Student: The target is a GatB/YqeY domain-containing protein from the Parcubacteria group, possibly just one domain of it: MTLVEQINSDLKEFLKAGKSFEAGVLRMIIASFKNKEIEKRGNGQDINLSQEEVIDILAKEYKKRKEAMEIYTGAGRANLAEKEKQETEIIKNYLPEQMSAPEIEKSVMEIIEKLGASGQKDFGKVMGQAVKELKGKADSAVISEIVKTKLGN

The starting design is a 63-residue minibinder: SPDLIEAIRDQLEVAREIIRPILREARGGGEEEARRQIRRVFGVVLRAIERRLAEDAAEEAAQ

The predicted pose of the binder on its target:
Amino acid sequence: MTLVEQINSDLKEFLKAGKSFEAGVLRMIIASFKNKEIEKRGNGQDINLSQEEVIDILAKEYKKRKEAMEIYTGAGRANLAEKEKQETEIIKNYLPEQMSAPEIEKSVMEIIEKLGASGQKDFGKVMGQAVKELKGKADSAVISEIVKTKLGN
Amino acid sequence: SPDLIEAIRDQLEVAREIIRPILREARGGGEEEARRQIRRVFGVVLRAIERRLAEDAAEEAAQ
């Protein structure tokens, strides 16, 4: 069962159980899948979504809500922030387990050693490999900060 | 509906409260960062309004 099939199946179960909030989140996710398919059609690409594309969409939807939580919290809007938090918990169920900062640091150090990287001139090389290896498991902003630090900031 | 309009007003007020100090700080430099922050805020607010409009349309269809 693909991730898209799992999400569609869970949507049906949420609707049957009367869980309209959870169903609403999954409907928004499915709409994002369809928007990507439309974009690919407009670019003359195959509209089928790969596993990597699905995870990328989910990660972006997760990040949007994390950003909304920060903004609403900063504006003193706790109820709005809590709603966004609840949505992230639903989306998180479909993402790979997120890495802790120490785990990300260890992986970055291994990549630096493997590539023989030193200094800021190698930032792009290390960052590119780290993003590729840690896709869906770590925020690229956190990866970037760690790479900068380890390459001699 | 009055509830829909109030919800939209609320989101616009959130945007105003966050963006005003960003614009004040931009006079001292850092216009690229200010533009990025403003885009984030409008992205959040627009999504919230679109969600509320969709919920309102679904409620109308169910009645």

Where does it sit?

Tutor: On a mostly helical site, where the target's A68, I71 and Y72 offer packing surface among charged residues such as E70, R77 and E84, and M28 adds another nonpolar contact. All structures and outcomes here are computed rather than measured, so real binding may differ.

Student: Suppose I claim that the V14L, R47Y, R51H mutant binds better than the start. Do you agree?

Tutor: I disagree; it's predicted to be about equal. L14 keeps valine's contacts. On helix 2, Y47 adds packing against the target's K64, R65 and A68, but the arginines' salt bridges to target E84 and E87 give way to hydrogen bonds. Gains and losses may cancel. The start remains our working design.

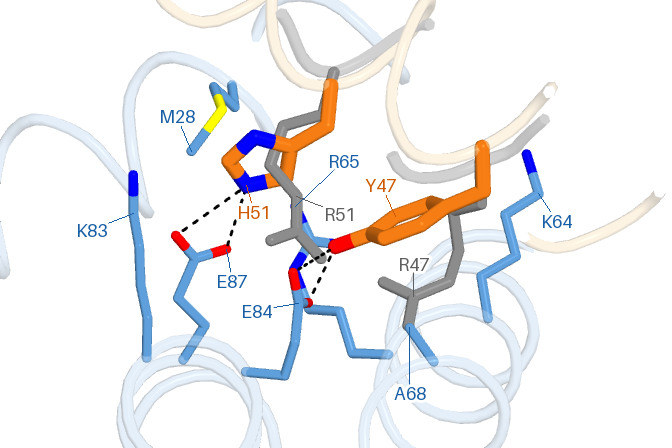
R51H and R47Y near target M28, R65, E84 and E87, with old side chains gray, new ones orange and target residues blue. The close-ups each come from a single predicted structure, whose polar contacts are dashed; only those that persist from model to model count as bonds in the text.

Student: How do R24E and V44I affect the favorability of binding?

Tutor: It drops sharply in the prediction. Binder R24 has no steady contact, while V44 rests on target A68, I71 and Y72. The mutant can't be placed reliably, so contacts don't reveal the cause.

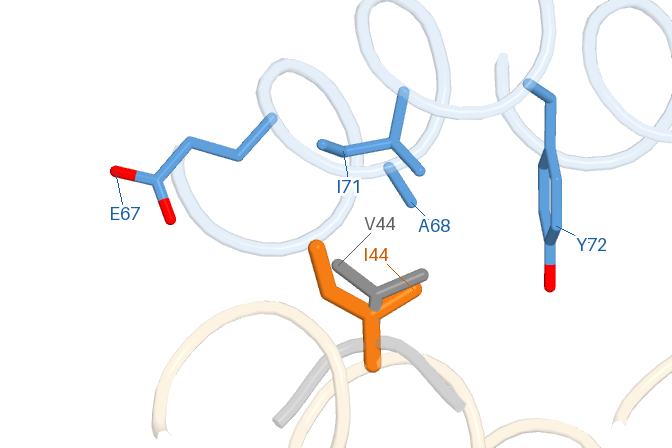
V44I beside target A68, I71 and Y72.

Student: What would you expect from V41I, R47L and R51A?

Tutor: Much weaker binding, with no dependable pose. Binder V41 only grazes target I71, but the two arginines supply the salt bridges to target E84 and E87. Nonpolar replacements cannot, which may explain the loss.

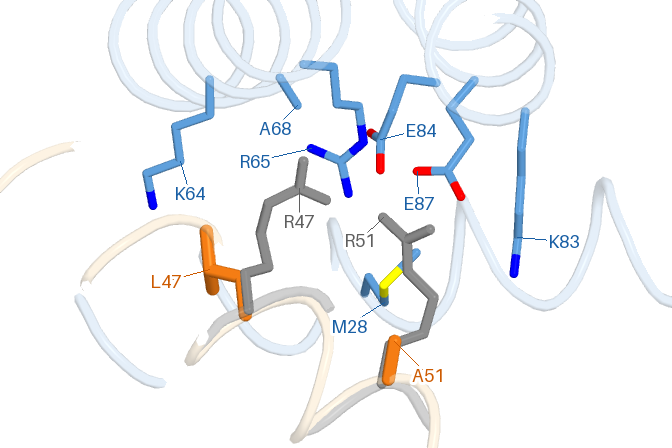
R51A and R47L near target M28, E84 and E87.

Student: How does the Q11M, R40M mutant rank against the working design?

Tutor: Far below it in predicted binding, and its placement is uncertain. Binder Q11 hydrogen-bonds to target Y72, and R40 pairs with target E67 and E70. Methionine probably replaces neither polar interaction.

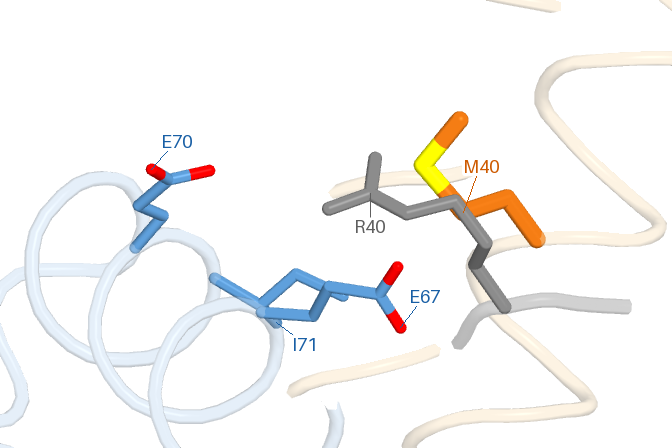
R40M beside target E67, E70 and I71.

Student: Is binding better with R40I and R47E?

Tutor: No, it's modelled as far worse, without a trustworthy pose. Both arginines face acidic partners, and a glutamate at binder position 47 might repel target E84.

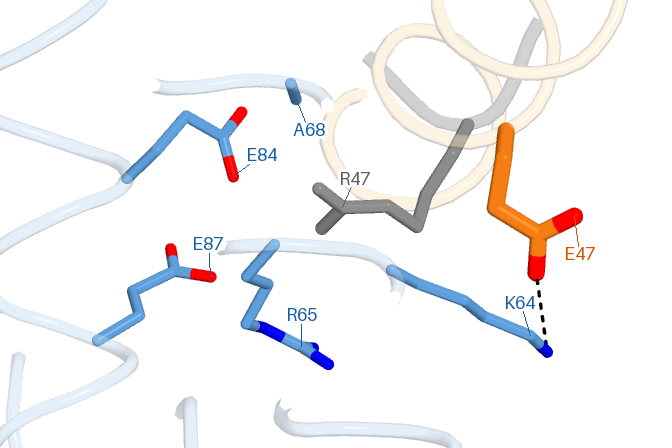
R47E near target R65, E84 and E87.

Student: My claim is that V41E with R47M beats the working design. Agree or disagree?

Tutor: Disagree; predicted binding is far weaker, and the arrangement is unclear. Methionine cannot keep the salt bridge to target E84, and binder E41 may bring an unwelcome charge near target I71.

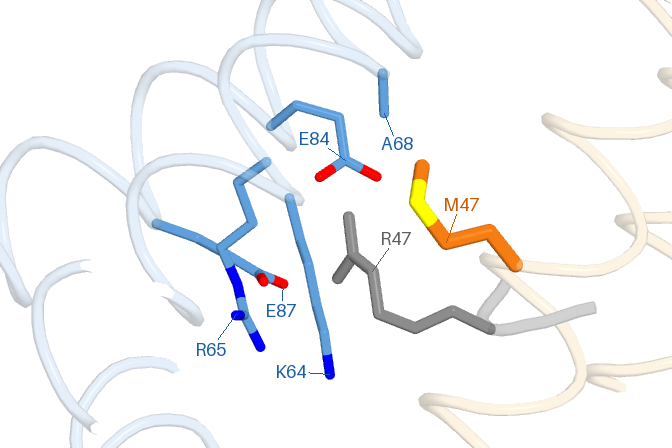
R47M near target K64, R65 and E84.

Student: What do D10L and I18L, both on helix 1, do to the favorability of binding?

Tutor: It's computed to go down. L18 still packs against target I71 and A75. L10 trades the salt bridge with target R77 for contact with target L80. Binder E17 picks up R77, apparently without making up the difference.

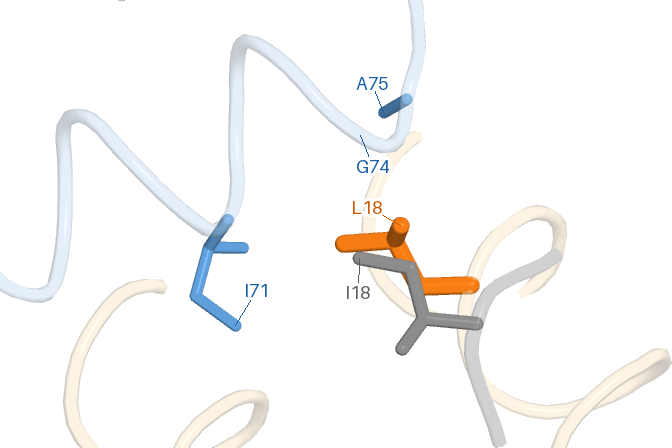
I18L beside target I71, G74 and A75.

Student: What should I expect with D10H, Q11V and V41E?

Tutor: Likely weaker binding. No clear pose emerges, but removing the groups that pair with target R77 and hydrogen-bond to target Y72 could hurt, as could the charge at binder position 41.

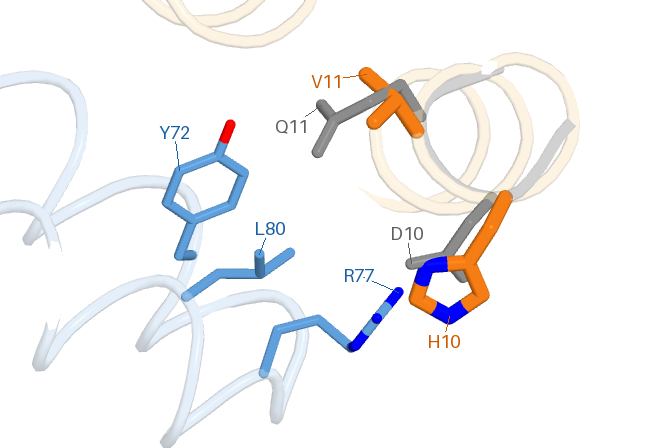
Q11V and D10H near target Y72, R77 and L80.

Student: Where does the I18L, V44I, R47W mutant rank?

Tutor: Above the working design in predicted binding, so all three changes carry forward. W47 gives up the salt bridge but packs against target K64, R65 and E84. Its broad ring may suit their carbon stems while easing repulsion from R65. L18 adds target G74, and I44 exchanges target Y72 for E67. Both I18L and V44I also appear in weaker mutants, so context seems to matter.

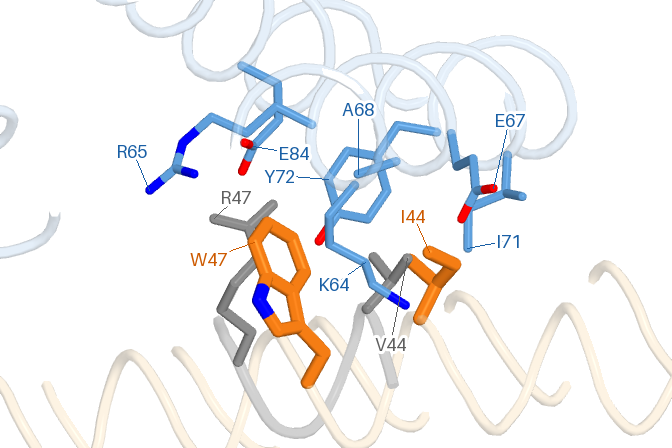
V44I and R47W among target K64, R65, A68, I71 and E84.

Student: Does this design bind better with R40E, V41S and I44L?

Tutor: No, far worse by prediction, with no settled pose. Reversing the charge at binder position 40 probably repels its partner, target E70. Leucine may also fit target A68 and I71 less well than isoleucine.

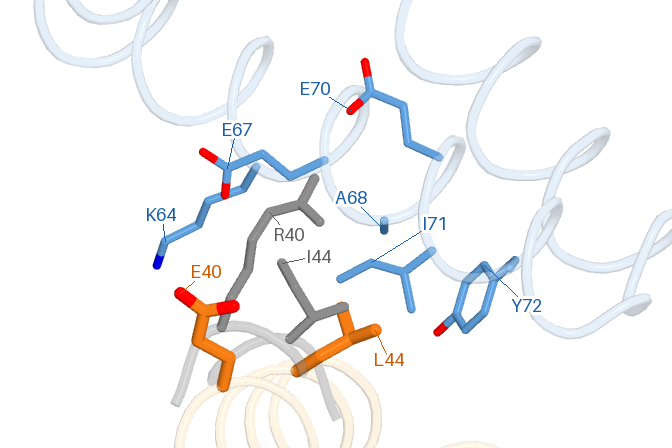
I44L and R40E near target E67, A68, E70 and I71.

Student: Say I call the Q11E, L18I, W47R mutant the better binder. Would you agree?

Tutor: No; it's expected to bind far worse, and its position is unresolved. It undoes two adopted changes, plausibly restoring repulsion from target R65, and puts a charge on the binder's hydrogen-bond partner for target Y72.

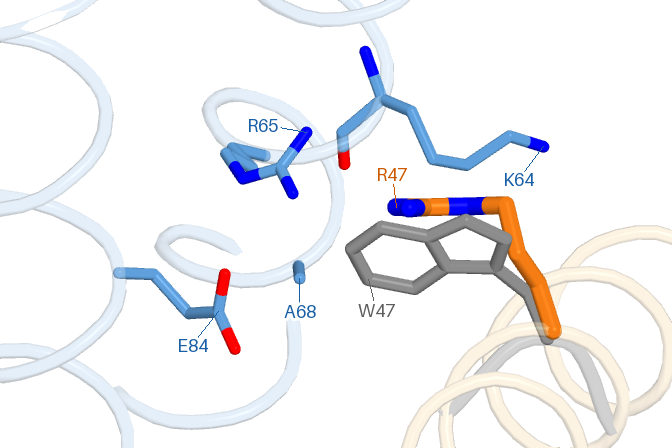
W47R near target K64, R65 and E84.

Student: How does binding favorability respond to V14W, E17D and R40K?

Tutor: It falls steeply in the model, leaving no convincing pose. Tryptophan may be too large for valine's place against target Y72 and R77. The shorter D17 and K40 keep their charges but might not reach target R77 and E70.

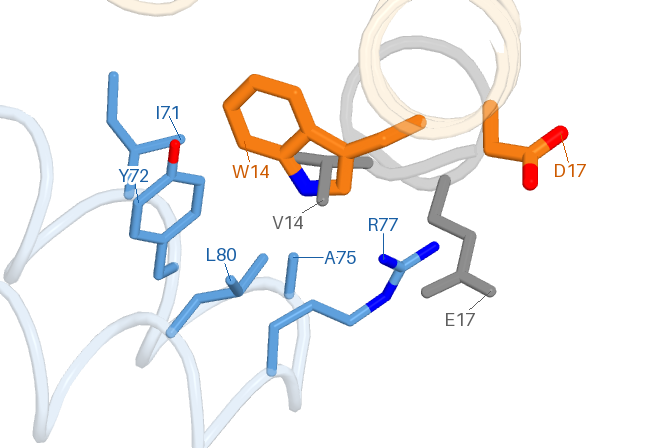
V14W and E17D near target Y72, A75 and R77.

Student: What would you expect if V14I and A58L were applied?

Tutor: Stronger binding, probably, and both join the working design. I14 keeps target Y72 and R77 as neighbors, perhaps filling the space better with its extra carbon. L58 brushes target R27 and M28, where alanine has no steady contact, and packing on M28 passes from binder R51 to A54. Neither change can be credited alone.

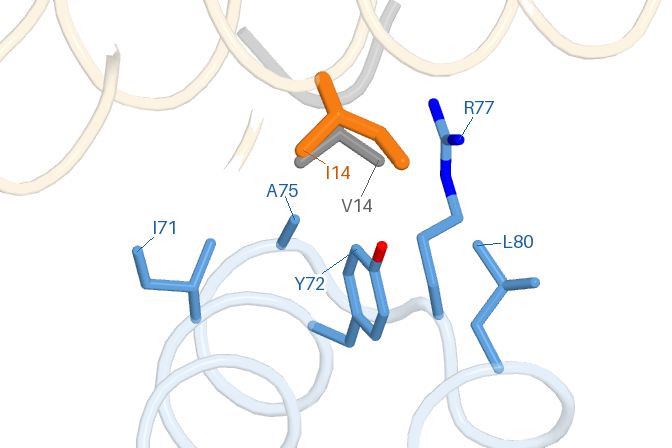
V14I beside target Y72 and R77.

Student: How should E17Q, R51K and A54L together be ranked?

Tutor: Above the working design in modelled binding, so this mutant replaces it. Q17 loses the salt bridge to target R77, but K51 keeps those to target E84 and E87 and touches M28. L54 covers target A31 as well as M28. Binder L58 also settles onto M28, and E55 pairs with target K83. Fuller packing around the methionine may explain the gain.

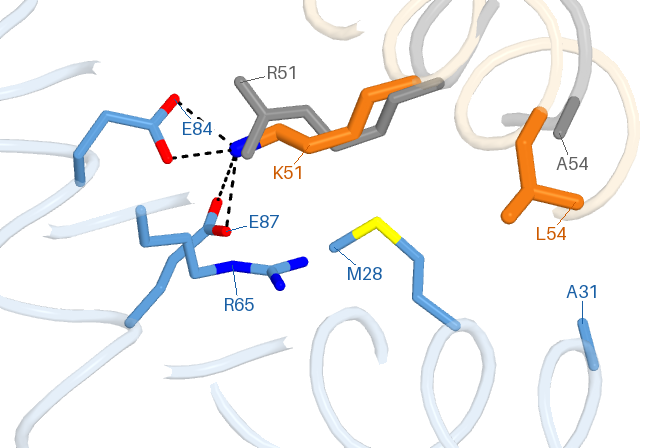
R51K and A54L near target M28, A31, E84 and E87.

Student: Do D3E, L18V and W47K improve binding?

Tutor: No, it's predicted to be far worse. Binder position 3 has no lasting contact either way. V18 loses target A75, and K47 keeps only target K64 from tryptophan's patch, so lost packing is the likely cause.

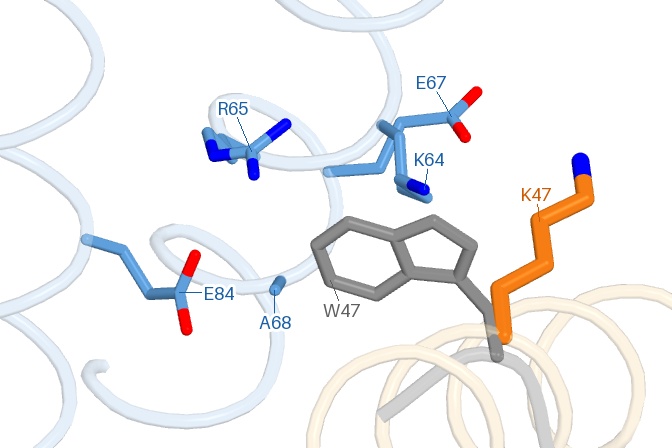
W47K near target K64, R65, A68 and E84.

Student: I propose that the Q11M, R40H, E55D mutant is a better binder. Agree or disagree?

Tutor: Disagree; computed binding is weaker. M11 still lies against target Y72, but without the hydrogen bond. H40 touches target E67 instead of pairing with E70, and the shorter D55 loses target K83. These polar links seem useful, at least collectively.

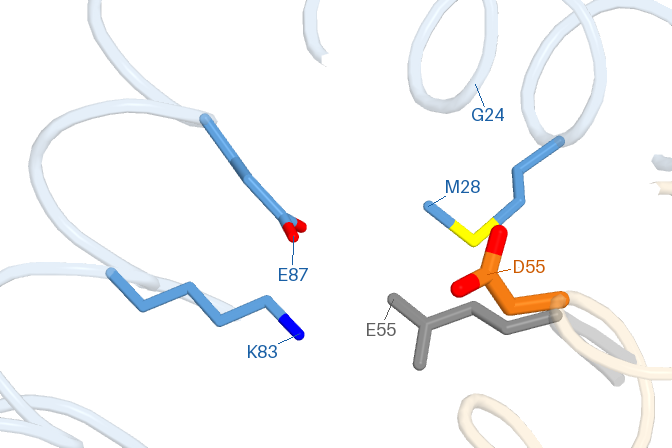
E55D near target M28, K83 and E87.

Student: How is the favorability of binding affected by W47R and L54E?

Tutor: It's predicted to go down a long way. R47 regains the salt bridge to target E84, but packs less and sits near the positive target R65. E54 loses hold of target M28 and A31. The salt bridge apparently cannot pay for all that.

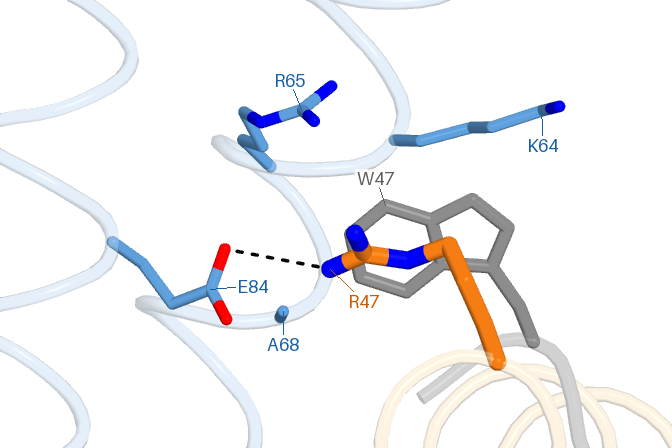
W47R beside target K64, R65, A68 and E84.

Student: What do you expect of Q11L, W47K and L54Q?

Tutor: Weaker binding, most likely. L11 cannot hydrogen-bond to target Y72, K47 loses most of tryptophan's packing, and Q54 only skims target M28 and A31. New links, including K47's salt bridge to target E67, seem too little compensation.

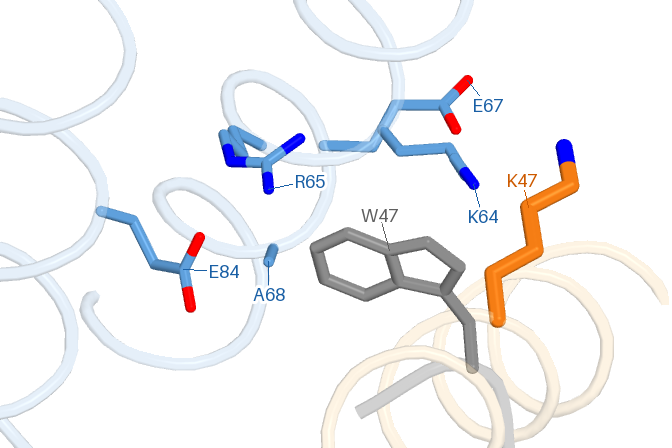
W47K beside target K64, E67 and E84.

Student: Where would you rank the L54R, A62I mutant?

Tutor: About level in predicted binding, so the working design stays. R54 loses target A31 but still packs against M28 and adds a hydrogen bond to target S32, perhaps an even trade. Binder position 62 hardly reaches target R27 with either side chain.

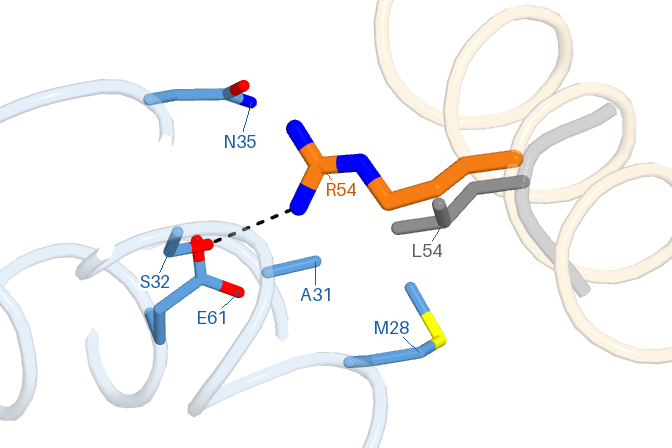
L54R near target M28, A31 and S32.

Student: Which design is best overall?

Tutor: The one carrying V14I, E17Q, I18L, V44I, R47W, R51K, A54L and A58L. It has a confidently modelled interface and is predicted to bind far better than the start.

Its sequence is: SPDLIEAIRDQLEIARQLIRPILREARGGGEEEARRQIRRVFGIVLWAIEKRLLEDALEEAAQ

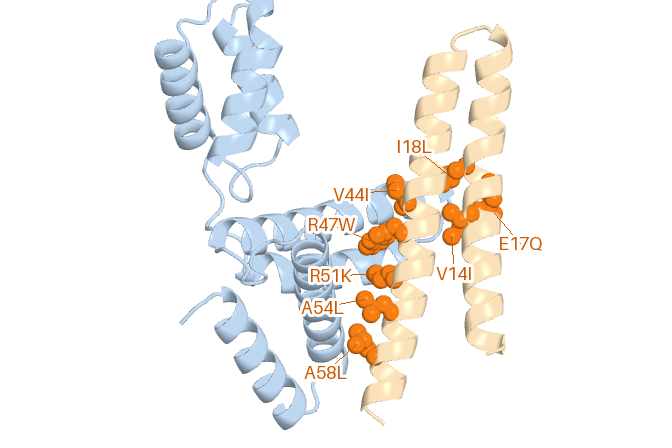
The final complex, with the target pale blue, the binder pale orange and side chains that differ from the start as orange spheres.

Student: So what does this target want from a binder?

Tutor: The predictions favor nonpolar packing flanked by polar partners, though the changes come in groups, so each position's role is an inference. Binder I14, L18 and I44 suit the surface around target A68, I71, Y72 and A75. Tryptophan at binder position 47 spans target K64, R65, A68 and E84. Leucines at 54 and 58 cover target M28, although arginine at 54, which keeps that packing, appears tolerated.

Around these, the predictions favor keeping binder Q11 for target Y72, an acid at 10 for target R77, arginine at 40 for target E70, a positive side chain at 51 for target E84 and E87, and glutamate at 55 for target K83. They disfavor mutants that replace binder R40 or Q11, exchange W47 for lysine or arginine, put tryptophan at 14, shrink 18 to valine, or place glutamate or glutamine at 54.